# Designing a minibinder for a SocA-like Panacea domain

The target is an antitoxin SocA-like Panacea domain-containing protein from Bacillota.

Target sequence: MYSAKELSKYIINKCTIDEEYISNLQLQKILFYIQEYYLKKEKRAIFADEIYAWQFGPVVPEVYYEFCGYGAMPIYNEYNVEIDNEDRRIIDNIIEAKRAMKPWQLVEETHKKNGAWDRVYNQGRGNKQLIPIEYIEEY

Starting binder: MAERLVSLFLQWRRILSQRTVEAFERRARRQRGTFTENEKKVIKLFSKLLRAPEGDVDAVADEIDGLVTSFSDKEIERILDRIHSLLTQ

Folding the sequences together gives this model.
């Protein structure tokens, strides 16, 4: 199991090396999709950090604040983070698929009606509240 | 793509805070010189939609649909990119 910050650095490093940079908003969605994959397909969390329902989708706040200095600009930096080979194959595929999407498409997908985010956000009444892991696995 | 744009605008109207709406409008005013004429028209109608009373929402959505129905998918994507950027800066 990794921290969300370790995974974020891995994601940023891969996107930097590939010269296909992503923003903080895209990073948050990619983290969400990675966790969703493991919860649904592997029946385990890949990171323990909690995910919260913000206005533009699921967010891991500690990771958001790590990279908020970039604002909306592409993040680029090189990191040396070790990821097990099997996890790396899975995570790389998700990164490649999701970074190719427009940011508004990622937001649209995470906002789907009756999905994990939507159930917590509740038209704003649940802004910045925790998205239970059980919701991410089930919805 | 025109139907997707209108659907997304309606979703944003339902979820965006007043603070985000005000920031969007401020950024749109400041960056207006960088917009194409079609971007200006769509942004104006989107701002109108964001502030519309509930009884006016369908009429404004129809206005947007009428404007963008002739746009190419590429132009609609570019407009969505621009508006999303203004919302999230």
């Amino acid at each position: 199991m990794y921290s969300a910050k370790e995974l974020s650095k891995y994601i940023i490093n891969k996107c930097t090396i590939d010269e296909e940079y992503i923003s903080n908003l895209q990073l948050q969605k990619i983290l969400f999709y990675i966790q969703e994959y493991y919860l649904k397909k592997e029946k385990r969390a890949i990171f323990a950090d909690e995910i919260y329902a913000w206005q533009f989708g699921p967010v891991v706040p500690e990771v958001y604040y790590e990279f908020c200095g970039y604002g909306a600009m592409p993040i680029y930096n090189e990191y040396n983070v070790e990821i097990d080979n099997e996890d790396r194959r899975i995570i790389d595929n998700i990164i490649e698929a999701k970074r190719a999407m427009k940011p508004w498409q990622l937001v649209e997908e995470t906002h789907k009606k009756n999905g994990a985010w939507d159930r917590v956000y509740n038209q704003g009444r649940g802004n910045k509240q925790l998205i239970p892991i059980e919701y991410i696995e089930e919805y | 793509m025109a139907e997707r744009l209108v659907s997304l605008f309606l979703q944003w109207r339902r979820i965006l805070s007043q603070r985000t709406v005000e920031a969007f409008e401020r950024r749109a005013r400041r960056q207006r010189g960088t917009f194409t004429e079609n971007e200006k028209k769509v942004i104006k109608l989107f701002s109108k939609l964001l502030r519309a009373p509930e009884g006016d929402v369908d009429a404004v959505a129809d206005e947007i649909d009428g404007l963008v129905t002739s746009f190419s998918d590429k132009e609609i994507e570019r407009i969505l990119d621009r508006i999303h950027s203004l919302l999230t800066q």

All structures and binding changes here are computed predictions, not measurements.

## Step 1

The binder's Trp12 grazes target Trp104, while its Asp81 hydrogen-bonds to that tryptophan and forms a salt bridge with target Lys102. With methionine in place of Trp12 and tyrosine in place of Asp81, does predicted binding match, exceed or fall short of the starting design's?

Result: It falls far short, with no reliable bound arrangement. Losing the aspartate's polar contacts is a likely cause. The start remains the working design.

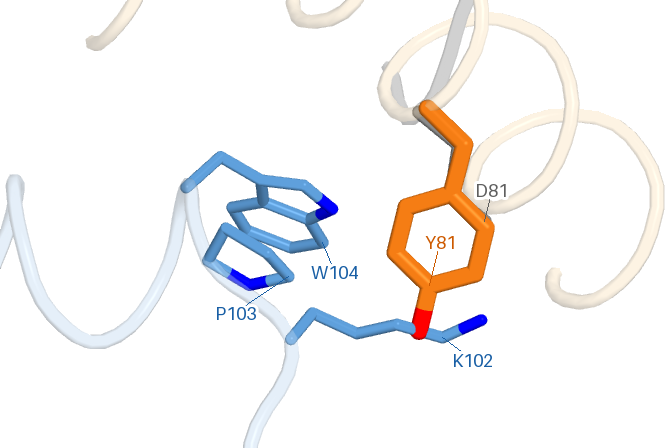
Tyrosine in place of Asp81 near target Lys102 and Trp104, with the old side chain gray, the new orange and target residues blue. Throughout, dashed lines are the polar contacts of just the one model drawn; only those that persist from model to model count as bonds in the text.

## Step 2

Binder Arg4 pairs with target Glu108, Ile15 brushes the target, and Leu16 rests against target Gln55 and Phe56. Is the effect on affinity of glutamate in place of both Arg4 and Leu16, plus glutamine in place of Ile15, positive, negative or null?

Result: Strongly negative in the prediction, and no convincing complex forms. Charge repulsion at position 4 and lost hydrophobic packing may both contribute.

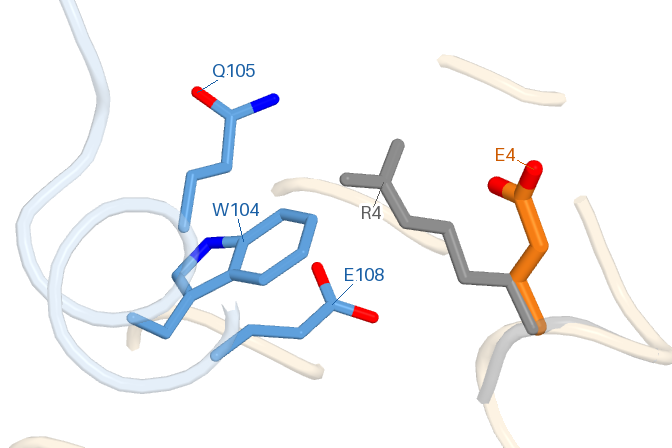
Glutamate in place of Arg4, near target Trp104 and Glu108.

## Step 3

Binder Gln11 skims target His111, Thr20 hydrogen-bonds to target Gln55, and His84 lies against target Pro103 and Trp104. Does a variant with histidine in place of Gln11, methionine in place of Thr20 and valine in place of His84 retain less affinity?

Result: Yes, far less is predicted, and its placement becomes uncertain. Methionine cannot replace threonine's hydroxyl, and valine may be too short.

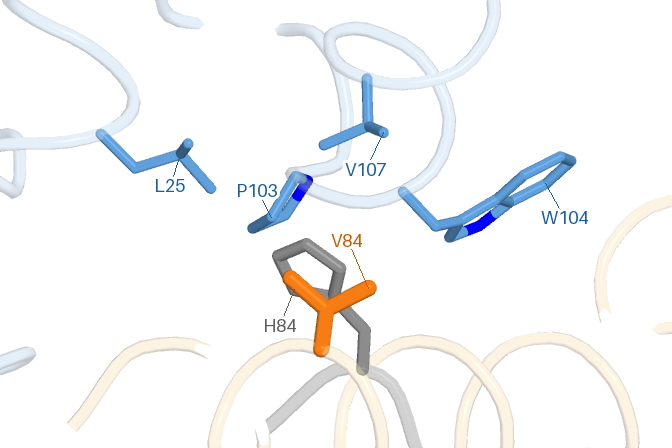
Valine in place of His84, near target Pro103 and Trp104.

## Step 4

Binder Ser7, Arg19 and Lys44, on the first three helices, make no lasting target contact. With arginine, glutamine and alanine in their respective places, does predicted binding match, exceed or fall short of the working design's?

Result: It exceeds it, and this becomes the working design. None of the new residues steadily touches the target, so their contacts do not explain the gain.

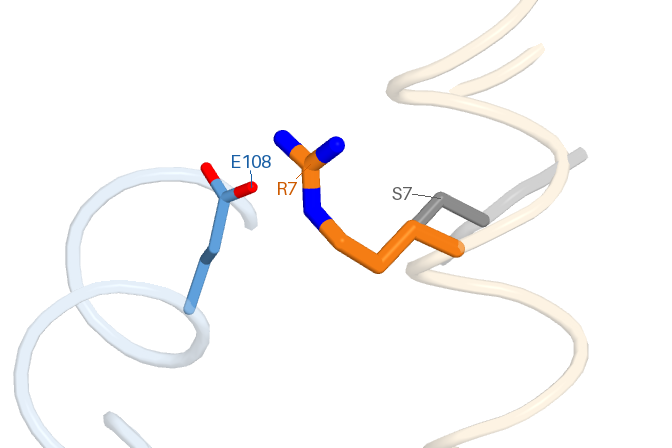
Arginine in place of Ser7, with target Glu108.

## Step 5

Binder Arg14 and Gln89 graze target Gln123 and Ala72 respectively, while Asp81 holds target Lys102 and Trp104. Is the effect of phenylalanine in place of Arg14, tyrosine in place of Asp81 and serine in place of Gln89 positive, negative or null?

Result: Sharply negative for modelled affinity, with no dependable binding mode. Tyr81 has now appeared in two large losses, suggesting that the aspartate matters, though neither isolates it.

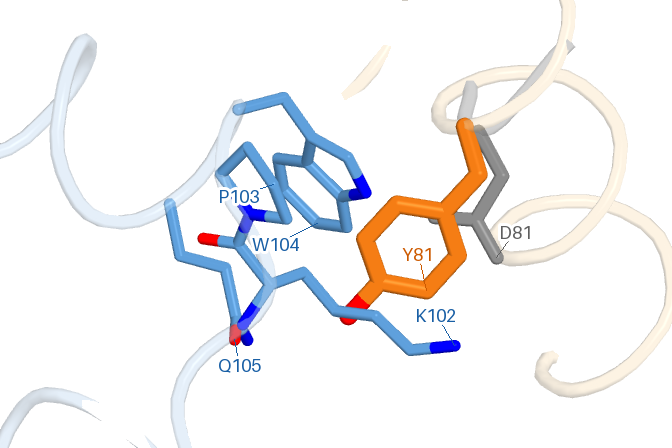
Tyrosine in place of Asp81, near target Lys102 and Trp104.

## Step 6

Binder Gln11 lightly touches target His111, while Gln18 and Ile76 lack steady partners. Does a variant with alanine in place of Gln11, arginine in place of Gln18 and leucine in place of Ile76 retain less affinity?

Result: Yes, it is predicted to retain less. Ala11 loses that light touch and the other two gain none, leaving the decline largely unexplained.

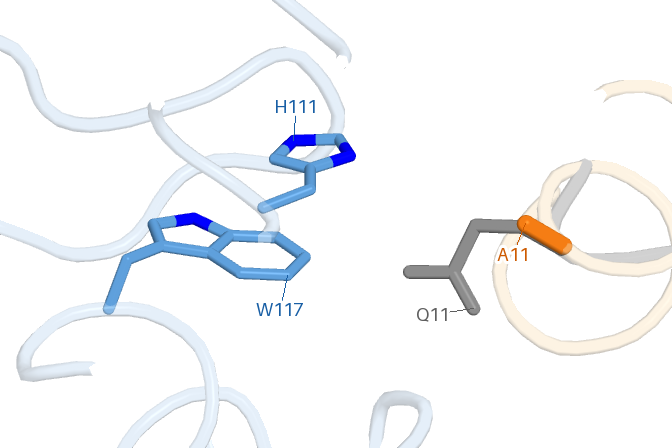
Alanine in place of Gln11, with target His111 and Trp117.

## Step 7

Binder Leu8 contacts target Trp104 and Glu108, Ile15 now nestles against target Trp117 and Tyr121, and Thr88 meets target Phe56. With arginine in place of Leu8, phenylalanine in place of Ile15 and tryptophan in place of Thr88, does binding match, exceed or fall short of the working design's?

Result: Computed binding falls far short, with no trustworthy pose. Three bulkier side chains may overcrowd the interface.

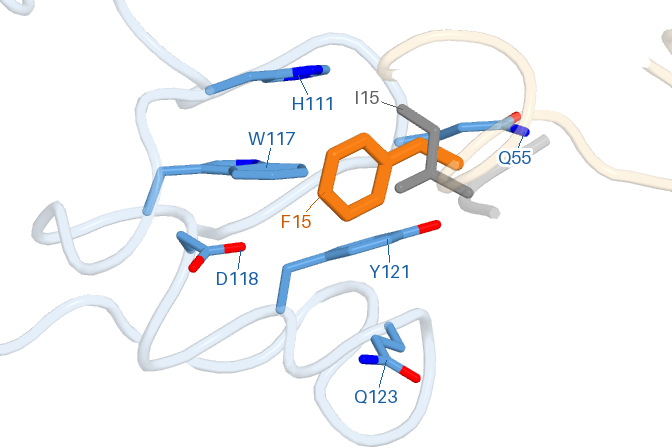
Phenylalanine in place of Ile15, near target Trp117 and Tyr121.

## Step 8

Binder Ile15, Leu16 and Leu80 lean on the target's aromatic Tyr121, Phe56 and Trp104 respectively. Is the effect of tyrosine in place of Ile15, serine in place of Leu16 and methionine in place of Leu80 positive, negative or null?

Result: Strongly negative for predicted binding, and the binder finds no clear position. Serine probably gives up leucine's hydrophobic contact, and a ring may fit poorly at 15.

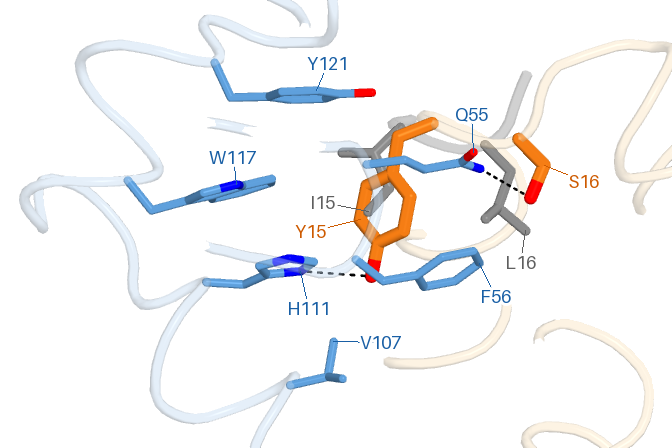
Tyrosine in place of Ile15 and serine in place of Leu16, near target Phe56, Trp117 and Tyr121.

## Step 9

Binder Arg14 skims target Gln123, and His84, on the fifth helix, sits against target Pro103 and Trp104. Does a variant with alanine in place of Arg14 and phenylalanine in place of His84 retain less affinity?

Result: No, it is predicted to hold far more, and both substitutions carry forward. Phe84 keeps histidine's partners and adds target Leu25, Phe56 and Val107, while Ala14 still only skims the target. A nonpolar ring likely suits this hydrophobic pocket, though a new salt bridge from binder Arg7 to target Glu108 may also help.

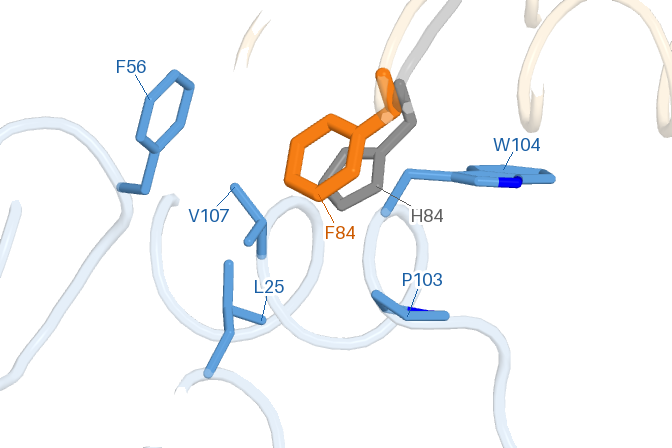
Phenylalanine in place of His84, among target Leu25, Phe56, Pro103, Trp104 and Val107.

## Step 10

Binder Arg7 and Leu8 both contact target Glu108, and the binder's loop residue Ser17 makes a backbone hydrogen bond to target Gln55. With leucine in place of Arg7, valine in place of Leu8 and histidine in place of Ser17, does binding match, exceed or fall short of the working design's?

Result: Modelled binding falls far short. His17 adds hydrogen bonds to target Tyr121 and Asn127, but positions 7 and 8 both let go of Glu108, which may outweigh them.

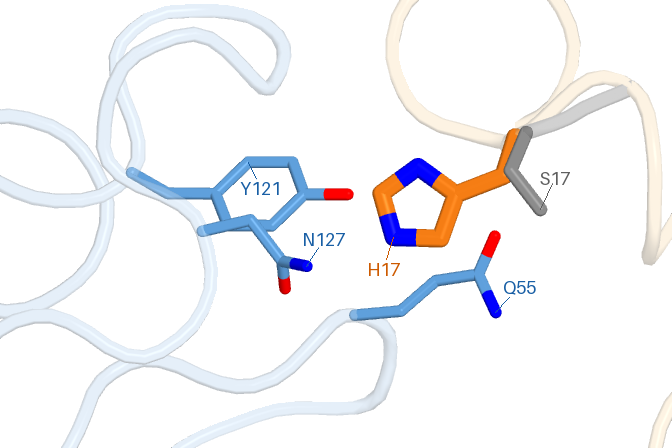
Histidine in place of Ser17, near target Gln55, Tyr121 and Asn127.

## Step 11

Binder Ile15 touches target Trp117 and Tyr121, and Phe84 fills the target's hydrophobic pocket. Is the effect of valine in place of Ile15 and lysine in place of Phe84 positive, negative or null?

Result: Heavily negative for expected affinity, with no credible complex. Burying lysine's charge is probably costly, and valine offers less packing surface.

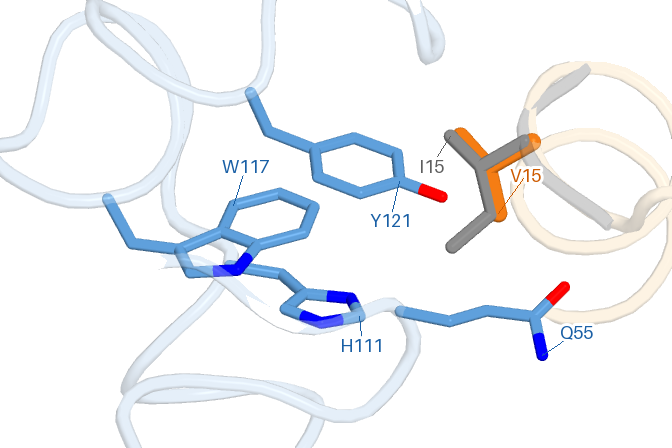
Valine in place of Ile15, near target Trp117 and Tyr121.

## Step 12

Binder Met1 grazes target Trp104, Ser17 bonds to target Gln55, and Thr88 meets target Phe56. Does a variant with leucine in place of Met1, glycine in place of Ser17 and tyrosine in place of Thr88 retain less affinity?

Result: Yes, predicted affinity is lower, although Tyr88 adds target Leu25 and Ala72 and binder Thr20 reaches Phe56. Leu1 loses contact. Gly17 keeps the backbone bond but may loosen the loop.

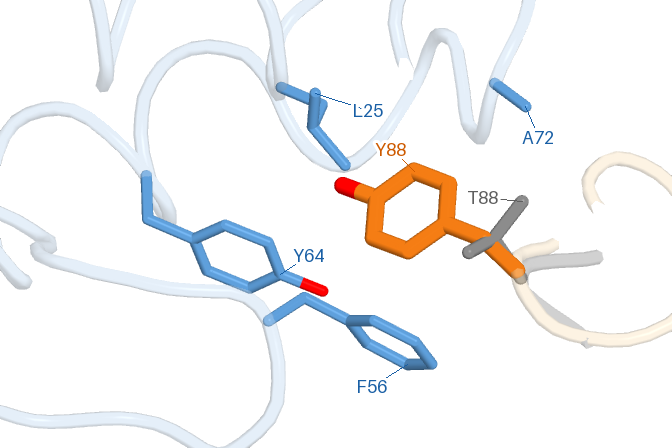
Tyrosine in place of Thr88, near target Leu25, Phe56 and Ala72.

## Step 13

Binder Ala14 brushes target Gln123, while Glu39 and Asp65, on the binder's third and fourth helices, lack steady target partners. With arginine in place of Ala14 and glutamine in place of both Glu39 and Asp65, does binding match, exceed or fall short of the working design's?

Result: Predicted binding exceeds it, and all three substitutions are kept. Contacts do not explain this: the restored Arg14 only brushes Gln123, and binder Arg7 loses its salt bridge. A more positive binder may suit this acidic target.

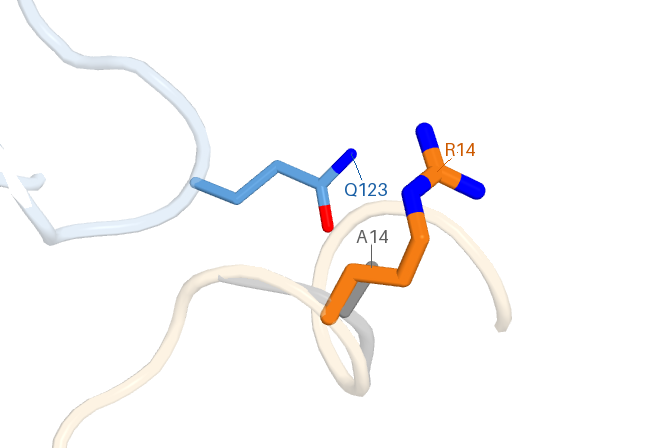
Arginine in place of Ala14, near target Gln123.

## Step 14

Binder Ile15 and Ser17 make backbone hydrogen bonds to target Tyr121 and Gln55 respectively, and Glu77 skims target Lys102 and Trp104. Is the effect of glutamine in place of Ile15 and tyrosine in place of both Ser17 and Glu77 positive, negative or null?

Result: Negative for computed affinity. Gln15 bonds to target His111, Tyr17 bonds to target Asn127, and Tyr77 lies on Trp104. These gains perhaps fail to repay the cost of placing polar glutamine among aromatic rings.

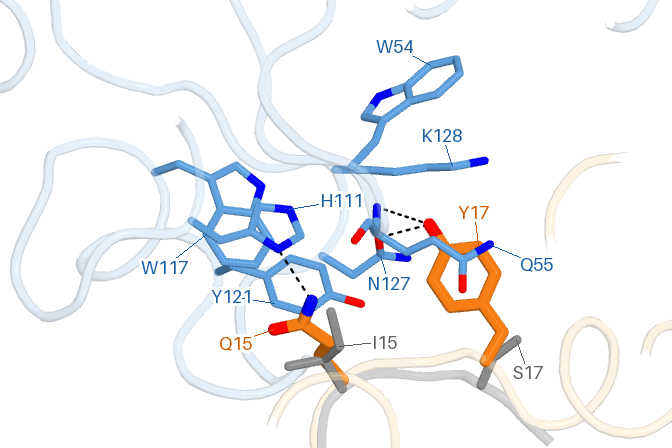
Glutamine in place of Ile15 and tyrosine in place of Ser17, near target Gln55, His111, Tyr121 and Asn127.

## Step 15

On the binder's first helix, Arg4 and Leu8 both engage target Trp104 and Glu108, and Arg14 grazes target Gln123. Does a variant with valine in place of Arg4, glutamate in place of Leu8 and lysine in place of Arg14 retain less affinity?

Result: Yes, far less in the prediction. Packing against Trp104 survives, but the salt bridge disappears and Glu8 sits close to target Glu108, probably repelling it. Lys14 makes no steady contact.

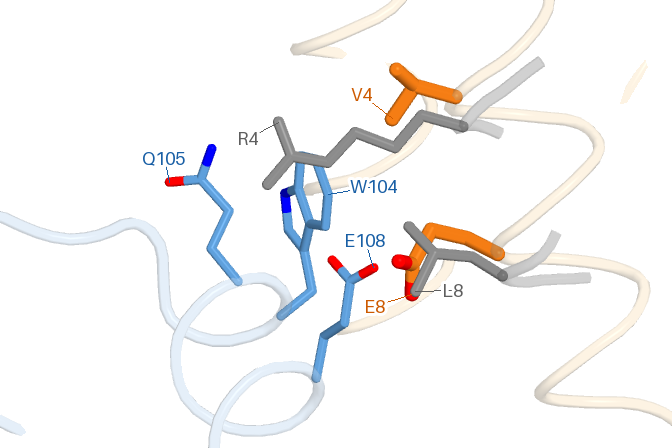
Glutamate in place of Leu8 and valine in place of Arg4, near target Trp104 and Glu108.

## Step 16

Binder Gln11 brushes target His111 and Trp117, while Gln18 and Leu50 make no lasting target contact. With methionine in place of Gln11, glutamate in place of Gln18 and isoleucine in place of Leu50, does binding match, exceed or fall short of the working design's?

Result: Predicted binding falls short. Met11 settles against His111 and binder Trp12 against target Trp104, so the contacts do not account for the loss.

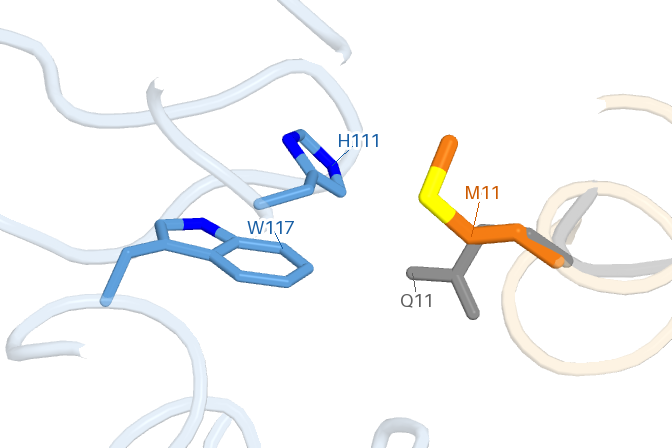
Methionine in place of Gln11, near target His111 and Trp117.

## What the predictions favor

The best design comes from step 13 and is predicted to bind far better than the start. It carries the new residues Arg7, Gln19, Gln39, Ala44, Gln65 and Phe84.

Final binder: MAERLVRLFLQWRRILSQQTVEAFERRARRQRGTFTENQKKVIALFSKLLRAPEGDVDAVADEIQGLVTSFSDKEIERILDRIFSLLTQ

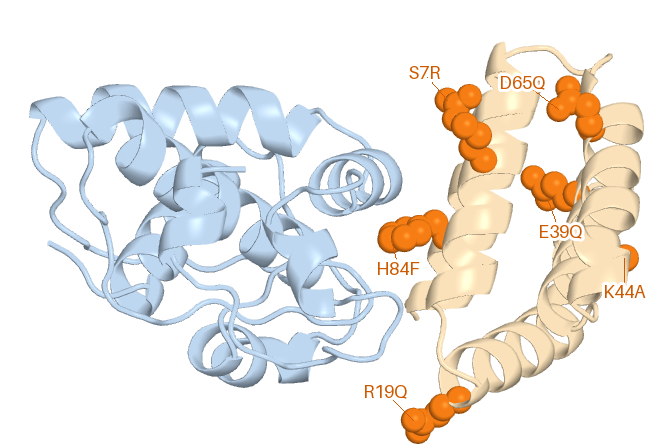
The final complex, with the target pale blue, the binder pale orange and side chains that differ from the start as orange spheres.

The predictions favor a nonpolar aromatic ring at binder position 84, among target Leu25, Phe56, Pro103, Trp104 and Val107. They also favor aliphatic side chains on the target's rings: binder Leu8 and Leu80 on Trp104, Leu16 on Phe56, and Ile15 on Tyr121, with compact Thr88 also meeting Phe56. Polar pairs complete the interface, joining binder Arg4 to target Glu108, Asp81 to target Lys102 and Trp104, and Thr20 and the Ser17 backbone to target Gln55.

Because substitutions came in groups, these preferences are inferences. The predictions argue against acidic residues near target Glu108, charge in the hydrophobic pocket, polar replacements for binder Leu16, and bulky rings at binder positions 15, 81 and 88. Extra contacts alone do not ensure stronger predicted binding.